Refining a nanobody against small nuclear ribonucleoprotein G

The target is a probable eukaryotic small nuclear ribonucleoprotein G: MTFGKQADPDLTKLLDKKLAIKLNGNRTVHGILRGFDTFMNIALKDTVEVVSPTEKYEIGMVIIRGNSILLMEPLESMAYVPKTE

The starting nanobody, numbered sequentially rather than by an antibody scheme: QVKLQESGGGLVQPGESLTLSCAVSVRLSSFVVLGWYRQAPGKQREMVASIMITGGTNYLDSVKGRFTVSRDNTKNTVKLQMNSLKPEDTAIYYCNANGARGRRSLEYWGQGTQVTVSS

Backbone model:
């Protein structure tokens, strides 16, 4: 499914939720949505790049350019428990 | 170590304005997302406003048009202008910052400042 601006979910409702993001080049990242802008650039926390079912890399806090996003979906576990510092 | 300190809370009447300020002990460019959360008694903490390092902002639907988040990189402060305050805006407001050190995500919270809007 191709992700586009006119088909965008309400990203405000996805704040603080763990998402799976499919990117150009058949790449997938998982991370917690912490911010976005009107160009669909998004900030993800605790981000993991999923190269294969058995090969994953922690990549931390990242900004994903909106034009690189092919698909965005909530993971089945929607709960995010904020840390208290 | 990184420290966030909120100020500007208080008791106000409905329709009045307040400006919250968050003093940050390091450069704001160290963070990807800066923002404000609030928590009312008996409720879950919720995002109120955020600002990305790119300049993009987002707001909780119920405050959109009334609240404005901004940052001052020279003073290392994040501000929340709250206009047309309502009793339902009563909460402890927390400054929040998200950044990274290498491949680690780091999240920081202030201790909060109370905002009370009388009914």
């Amino acid at each position: 499914m191709t992700f586009g601006k006119q088909a965008d979910p309400d990203l405000t409702k996805l704040l603080d939720k763990k998402l799976a993001i499919k990117l150009n080049g058949n790449r997938t990242v998982h991370g917690i949505l912490r911010g976005f802008d009107t160009f669909m650039n998004i900030a993800l926390k605790d981000t993991v790049e999923v190269v294969s079912p058995t090969e994953k890399y922690e990549i931390g806090m990242v900004i994903i350019r909106g034009n690189s996003i092919l698909l965005m979906e909530p993971l089945e576990s929607m709960a995010y428990v904020p840390k208290t510092e | 170590q990184v420290k966030l300190q909120e100020s500007g809370g208080g008791l106000v009447q409905p329709g009045e304005s307040l400006t919250l300020s968050c003093a940050v002990s390091v450069r704001l460019s160290s963070f990807v997302v800066l923002g404000w959360y609030r928590q009312a008694p008996g409720k879950q903490r919720e995002m109120v406003a955020s600002i990305m390092i790119t300049g993009g902002t987002n707001y909780l639907d119920s405050v959109k048009g009334r609240f404005t988040v901004s940052r001052d990189n020279t003073k290392n402060t994040v501000k929340l202008q709250m206009n047309s305050l309502k009793p339902e805006d009563t909460a402890i407001y927390y400054c929040n910052a998200n950044g990274a050190r290498g491949r680690r995500s780091l999240e920081y919270w202030g201790q909060g400042t109370q905002v009370t809007v009388s009914s």

Every structure and every verdict on binding here comes from computation, with nothing measured.

The first step, V32D/T54Y, is predicted to impair binding. In CDR1, Val32 rests against the target's Met61 and Ile63, whereas Asp32 reaches only Ile63. Tyr54 in CDR2 also meets that isoleucine, but hydrogen bonds to target Asp16 and Phe36 disappear elsewhere. A charge beside hydrophobic side chains may be costly, though either mutation could be responsible. The starting design remains the template, the best so far, which changes only when a step beats it.

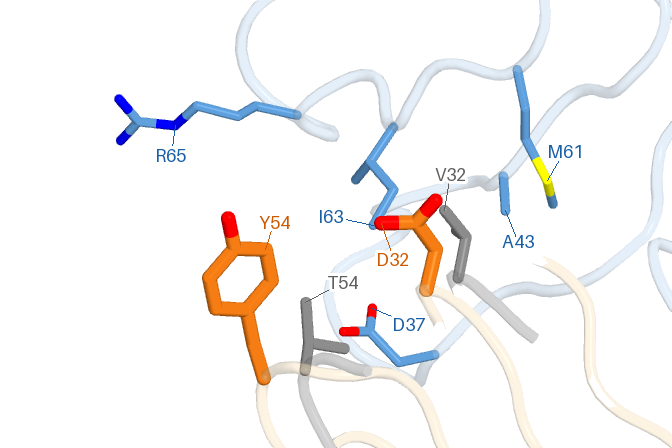
V32D/T54Y, with old side chains in gray, new ones in orange and target residues, including Met61 and Ile63, in blue. Throughout, dashed lines are the polar contacts of just the one model drawn; the discussion ignores those that don't recur across predictions.

N98Y/E107Y, in CDR3, brings a large predicted loss. In the template, Asn98 lies against target Met61, and Glu107 forms salt bridges with target Arg34 and Lys45. The variant cannot be placed reliably on the target, perhaps because it trades a complementary charge and a small amide for two bulky rings.

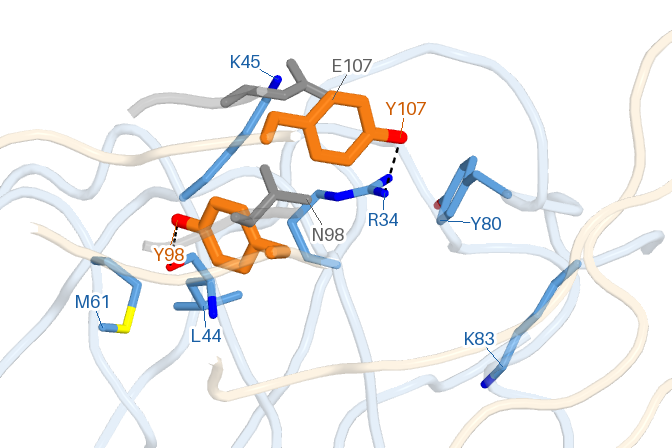
N98Y/E107Y with target Arg34, Lys45 and Met61.

N96W/R103S is predicted to be harmless, without displacing the template. Asn96 in CDR3 hydrogen-bonds to target Arg34, and Trp96 leans against it instead. Ser103 loses the backbone hydrogen bond that Arg103 makes to target Gly60. Aromatic rings often pack well against arginine, which may offset the missing bonds.

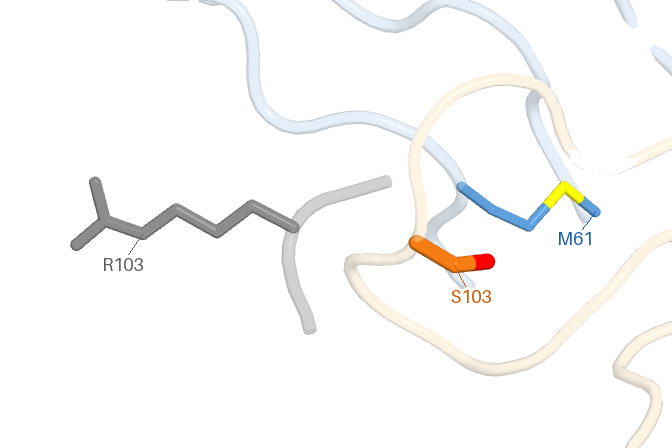
R103S near target Met61, with the old binder laid onto the new pose.

V33T/N98R comes out far behind in the prediction, with no dependable bound arrangement. The template's Val33, in CDR1, touches target Arg34 and Met61, and its Asn98 also meets Met61. Threonine adds polarity to this patch, while arginine would bring a second positive charge near the target's own. Either could explain the result.

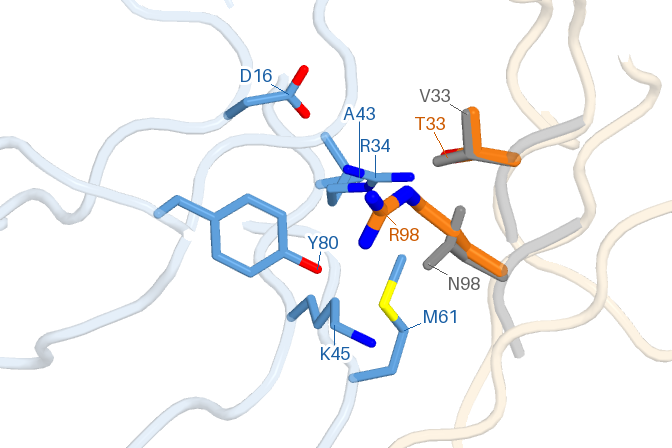
V33T/N98R laid onto the earlier design's pose, near target Arg34, Lys45 and Met61.

With G99W, the prediction is essentially unchanged. This CDR3 position only grazes target Met61, whether it holds glycine or tryptophan. A few contacts shift elsewhere, but the large ring apparently finds little surface to use.

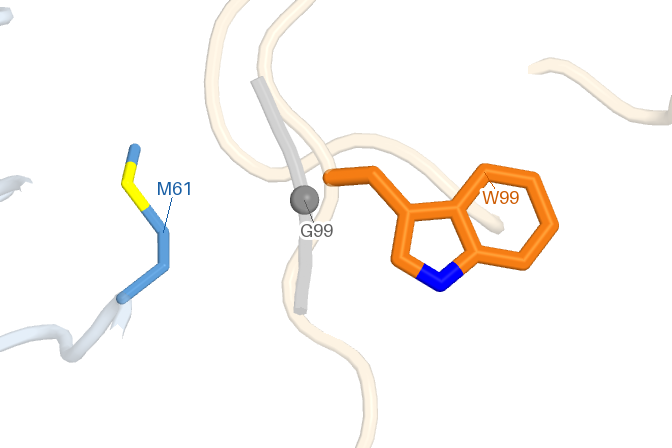
G99W beside target Met61.

R104M is predicted to be neutral. Both Arg104 and Met104 sit at the fringe of the interface, scarcely reaching target Gly60, so the positive charge at this CDR3 position seems dispensable.

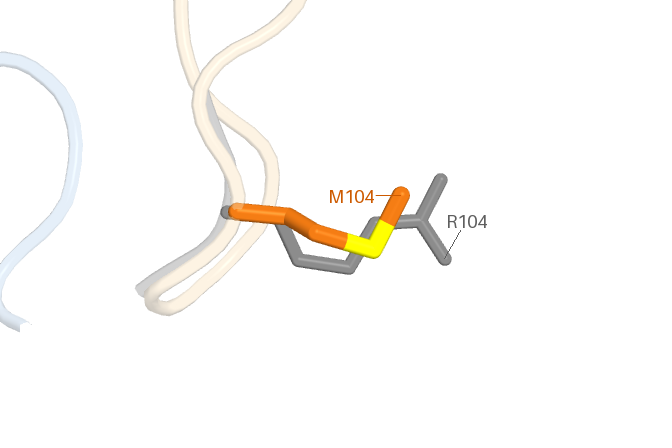
R104M, with no target residue close enough to be drawn.

N58S yields a predicted gain and becomes the template. Like asparagine, Ser58 in CDR2 lies against target Phe36 and hydrogen-bonds to its backbone. The binder's framework Met47 now reaches that phenylalanine too, and its Met52 exchanges target Ile63 for Asn41, although two hydrogen bonds are lost elsewhere. A shorter side chain that keeps the backbone bond may let this part of the nanobody settle more comfortably.

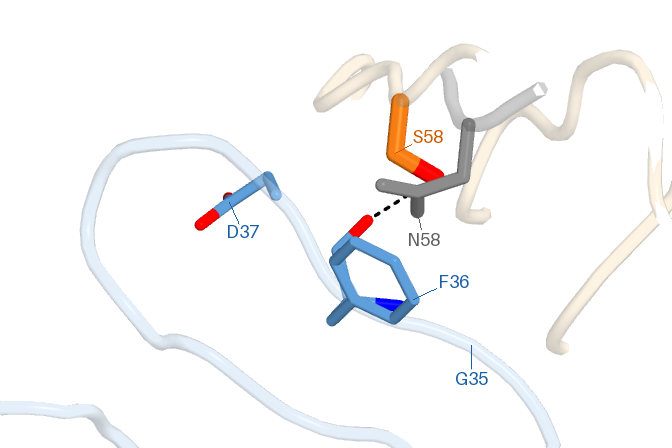
N58S with target Gly35, Phe36 and Asp37.

S58N/N98D comes out level in the prediction, so the template keeps Ser58 and Asn98. The restored Asn58 still bonds to the backbone of target Phe36, while Asp98 turns a hydrogen bond with target Arg34 into a salt bridge. Since the first mutation undoes an improvement, the tie suggests that the aspartate makes up the difference.

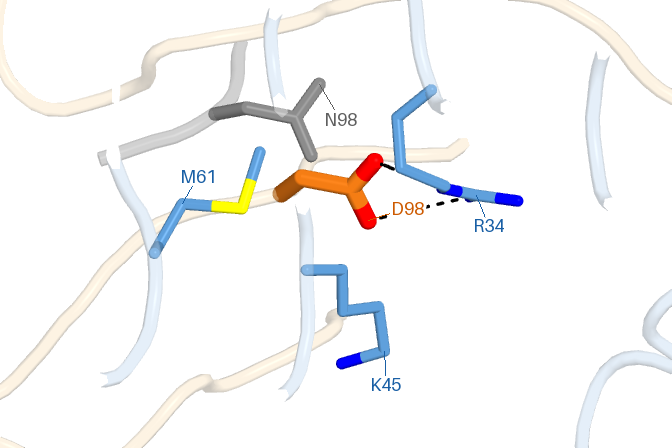
N98D with target Arg34, Lys45 and Met61.

M52W/S58V is predicted to be very harmful. In the template's CDR2, Met52 fits against target Phe36, Asp37 and Asn41, and Ser58 supplies its backbone hydrogen bond. No trustworthy complex emerges for the variant. A rigid indole may fit poorly where a flexible chain lay, and valine has no hydroxyl to offer.

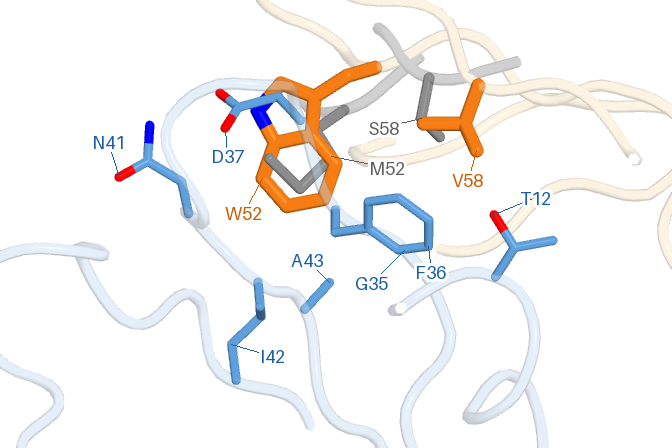
M52W/S58V with target Gly35, Phe36, Asp37 and Asn41.

A large predicted loss follows from N96Q/S105K. The template's Asn96 hydrogen-bonds to target Arg34, while its Ser105 bonds to target Asp46 and touches Lys45. The variant's position is too uncertain to read contacts from. Longer side chains may overshoot these partners, and the new lysine could repel target Lys45.

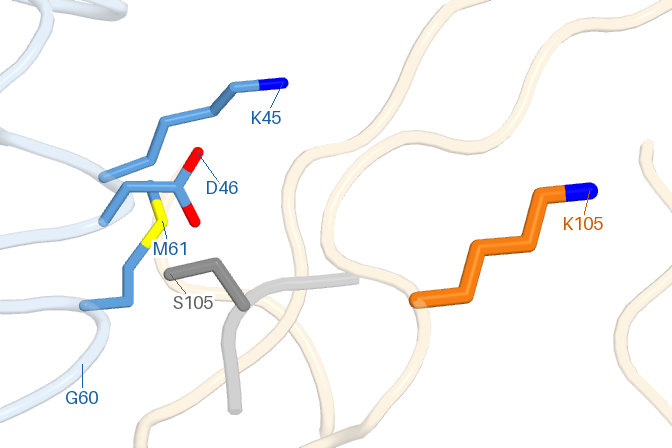
S105K laid onto the earlier design's pose, near target Lys45, Asp46, Gly60 and Met61.

I53S/R103P falls behind in the prediction. Binder position 53 hardly meets target Ile63 before or after, and Pro103 actually gains a backbone hydrogen bond with target Gly60. The binder's Val33 loses touch with target Arg34, but the contacts offer no clear explanation.

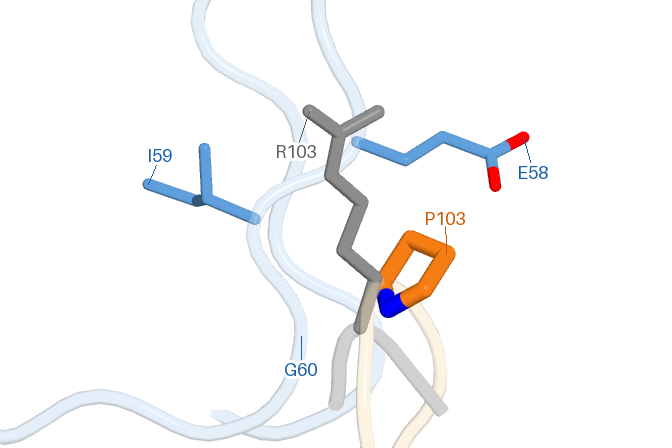
R103P with target Glu58, Ile59 and Gly60.

V33F/S105P is predicted to impair binding severely, and leaves no credible bound model. The template's Val33 nestles against target Arg34 and Gly35, where phenylalanine may be too large. Proline removes the hydroxyl of Ser105, a hydrogen-bond partner of target Asp46, and also constrains the loop. The effects of the two mutations cannot be separated.

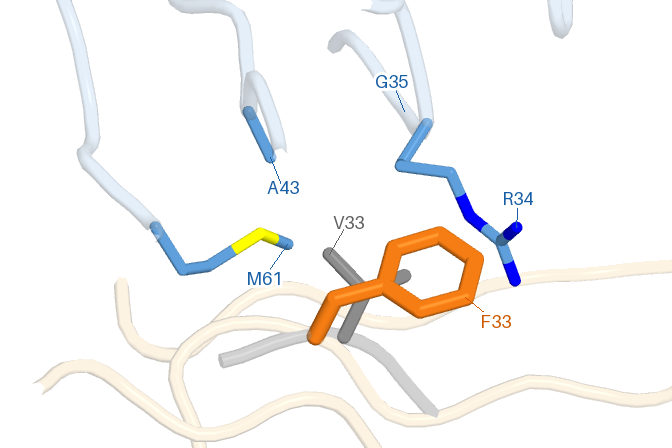
V33F with target Arg34, Gly35, Ala43 and Met61.

For S58V/N98E, the result is a predicted loss. Val58 still touches target Phe36 but drops the hydrogen bond to its backbone. Glu98 forms a salt bridge with target Arg34, yet the binder's Val33, Tyr37 and Asn96 all lose their contacts with that arginine. One new charge pair apparently cannot repay the interactions given up.

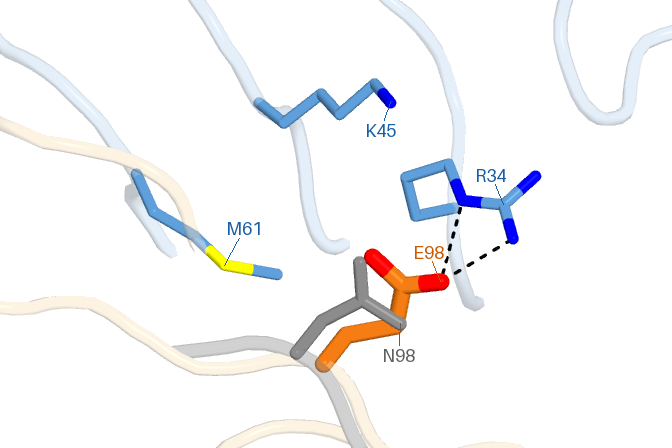
N98E with target Arg34, Lys45 and Met61.

T54I/N98D comes out ahead in the prediction, and both mutations join Ser58 in the template. Thr54 only brushes target Ile63, whereas Ile54 packs against both it and target Asn41. Asp98 replaces the hydrogen bond to target Arg34 with a salt bridge and stays against Met61. No contacts are lost elsewhere. Added hydrophobic packing and charge pairing may both contribute, though this step alone cannot divide the credit.

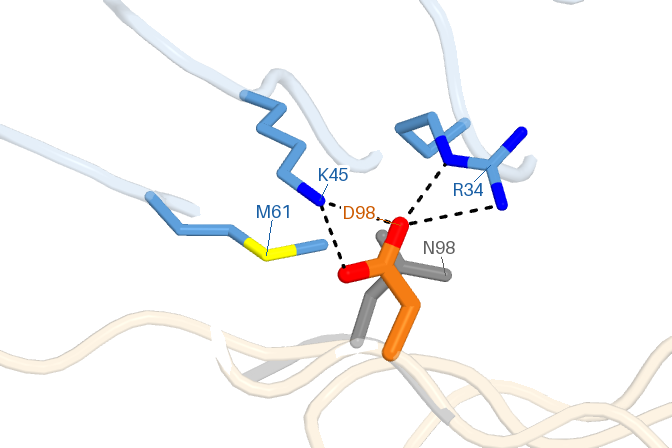
N98D beside target Arg34, Lys45 and Met61.

D98Q makes little predicted difference, and Asp98 stays. Gln98 hydrogen-bonds to target Arg34 and lies against both it and target Met61, while a few neighboring contacts lapse. A neutral polar partner for the arginine thus seems adequate here, which hints that Ile54 matters to the preceding gain.

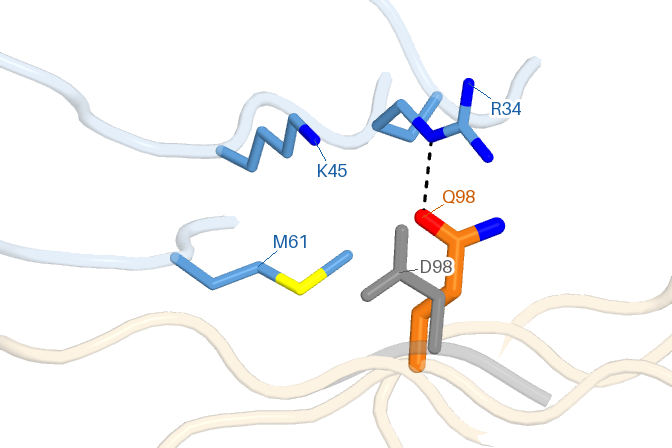
D98Q with target Arg34, Lys45 and Met61.

S58I produces a large predicted loss. Ile58 remains in contact with target Phe36 but cannot hydrogen-bond to its backbone. Serine and asparagine both make that bond, and every variant with valine or isoleucine here falls behind. The site probably needs a small polar group, and may also resist branched bulk.

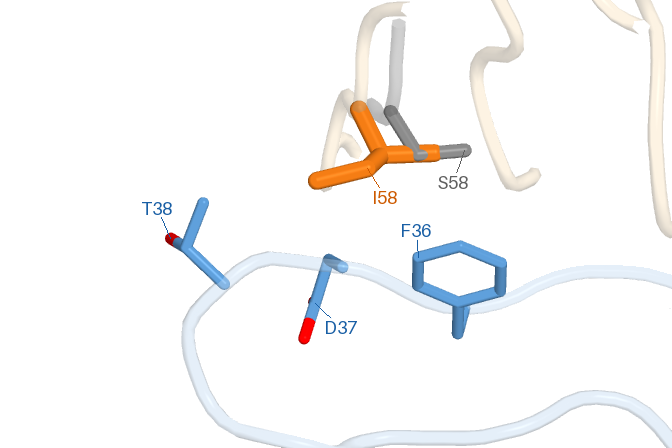
S58I with target Phe36, Asp37 and Thr38.

M52S is predicted to be highly harmful. The template's Met52 spreads across target Gly35, Phe36, Asp37 and Asn41, and with serine in its place no reliable complex is found. Serine is presumably too short and polar to cover this surface, suggesting that the methionine acts as an anchor.

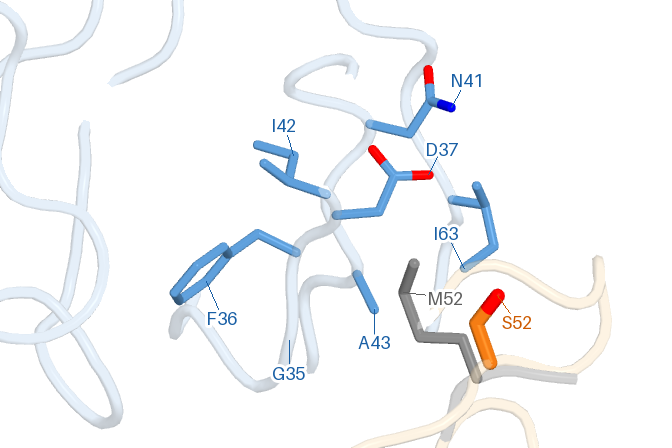
M52S with target residues including Gly35, Phe36, Asp37 and Asn41.

I54V is predicted to impair binding, so Ile54 is retained. Val54 keeps the contact with target Ile63 but no longer reaches Asn41, and the binder's Val33 parts from target Arg34. Both side chains are branched and hydrophobic, so the reach of isoleucine's extra carbon appears to matter.

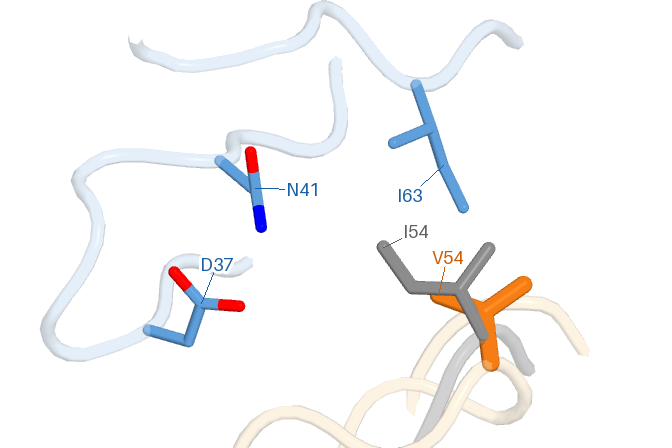
I54V with target Asp37, Asn41 and Ile63.

The best design overall carries T54I/N58S/N98D: QVKLQESGGGLVQPGESLTLSCAVSVRLSSFVVLGWYRQAPGKQREMVASIMIIGGTSYLDSVKGRFTVSRDNTKNTVKLQMNSLKPEDTAIYYCNADGARGRRSLEYWGQGTQVTVSS

It comes out far ahead of the starting nanobody in the prediction, although its modelled interface is only moderately certain.

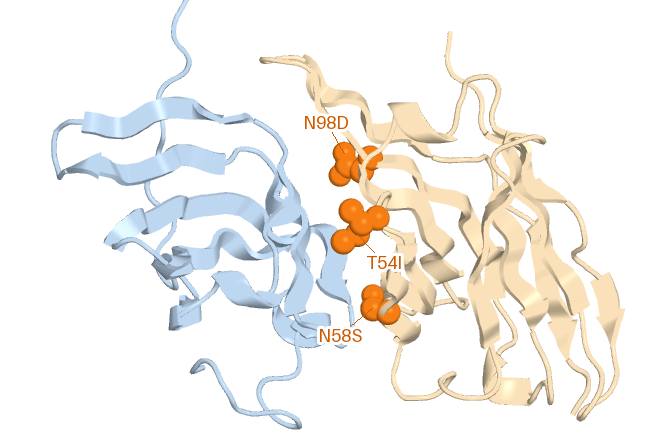
The final complex, with the target in pale blue, the binder in pale orange and the side chains changed by T54I/N58S/N98D as orange spheres.

Against this target, the predictions favor a binder that covers the surface around target Phe36, Asn41 and Ile63 with well-fitted side chains. CDR2 does much of this, using a long, flexible methionine at 52, an isoleucine with enough reach at 54, and a small serine at 58 that hydrogen-bonds to the target backbone. The binder's Val32, Val33 and Met47 extend the packing. The predictions also favor polar and acidic partners for target Arg34 and Lys45, supplied in CDR3 by Asn96, Glu107 and either aspartate or glutamine at 98. Binder positions 99 and 104 tolerate the mutations tried but gain nothing from them.

The clearest things to avoid are shortening the binder's Met52 or Ile54 and placing a branched hydrophobic residue at 58. Paired mutations warn, less conclusively, against a charge at 32, bulk at 33, removal of the acid at 107, and positive side chains facing target Arg34 and Lys45.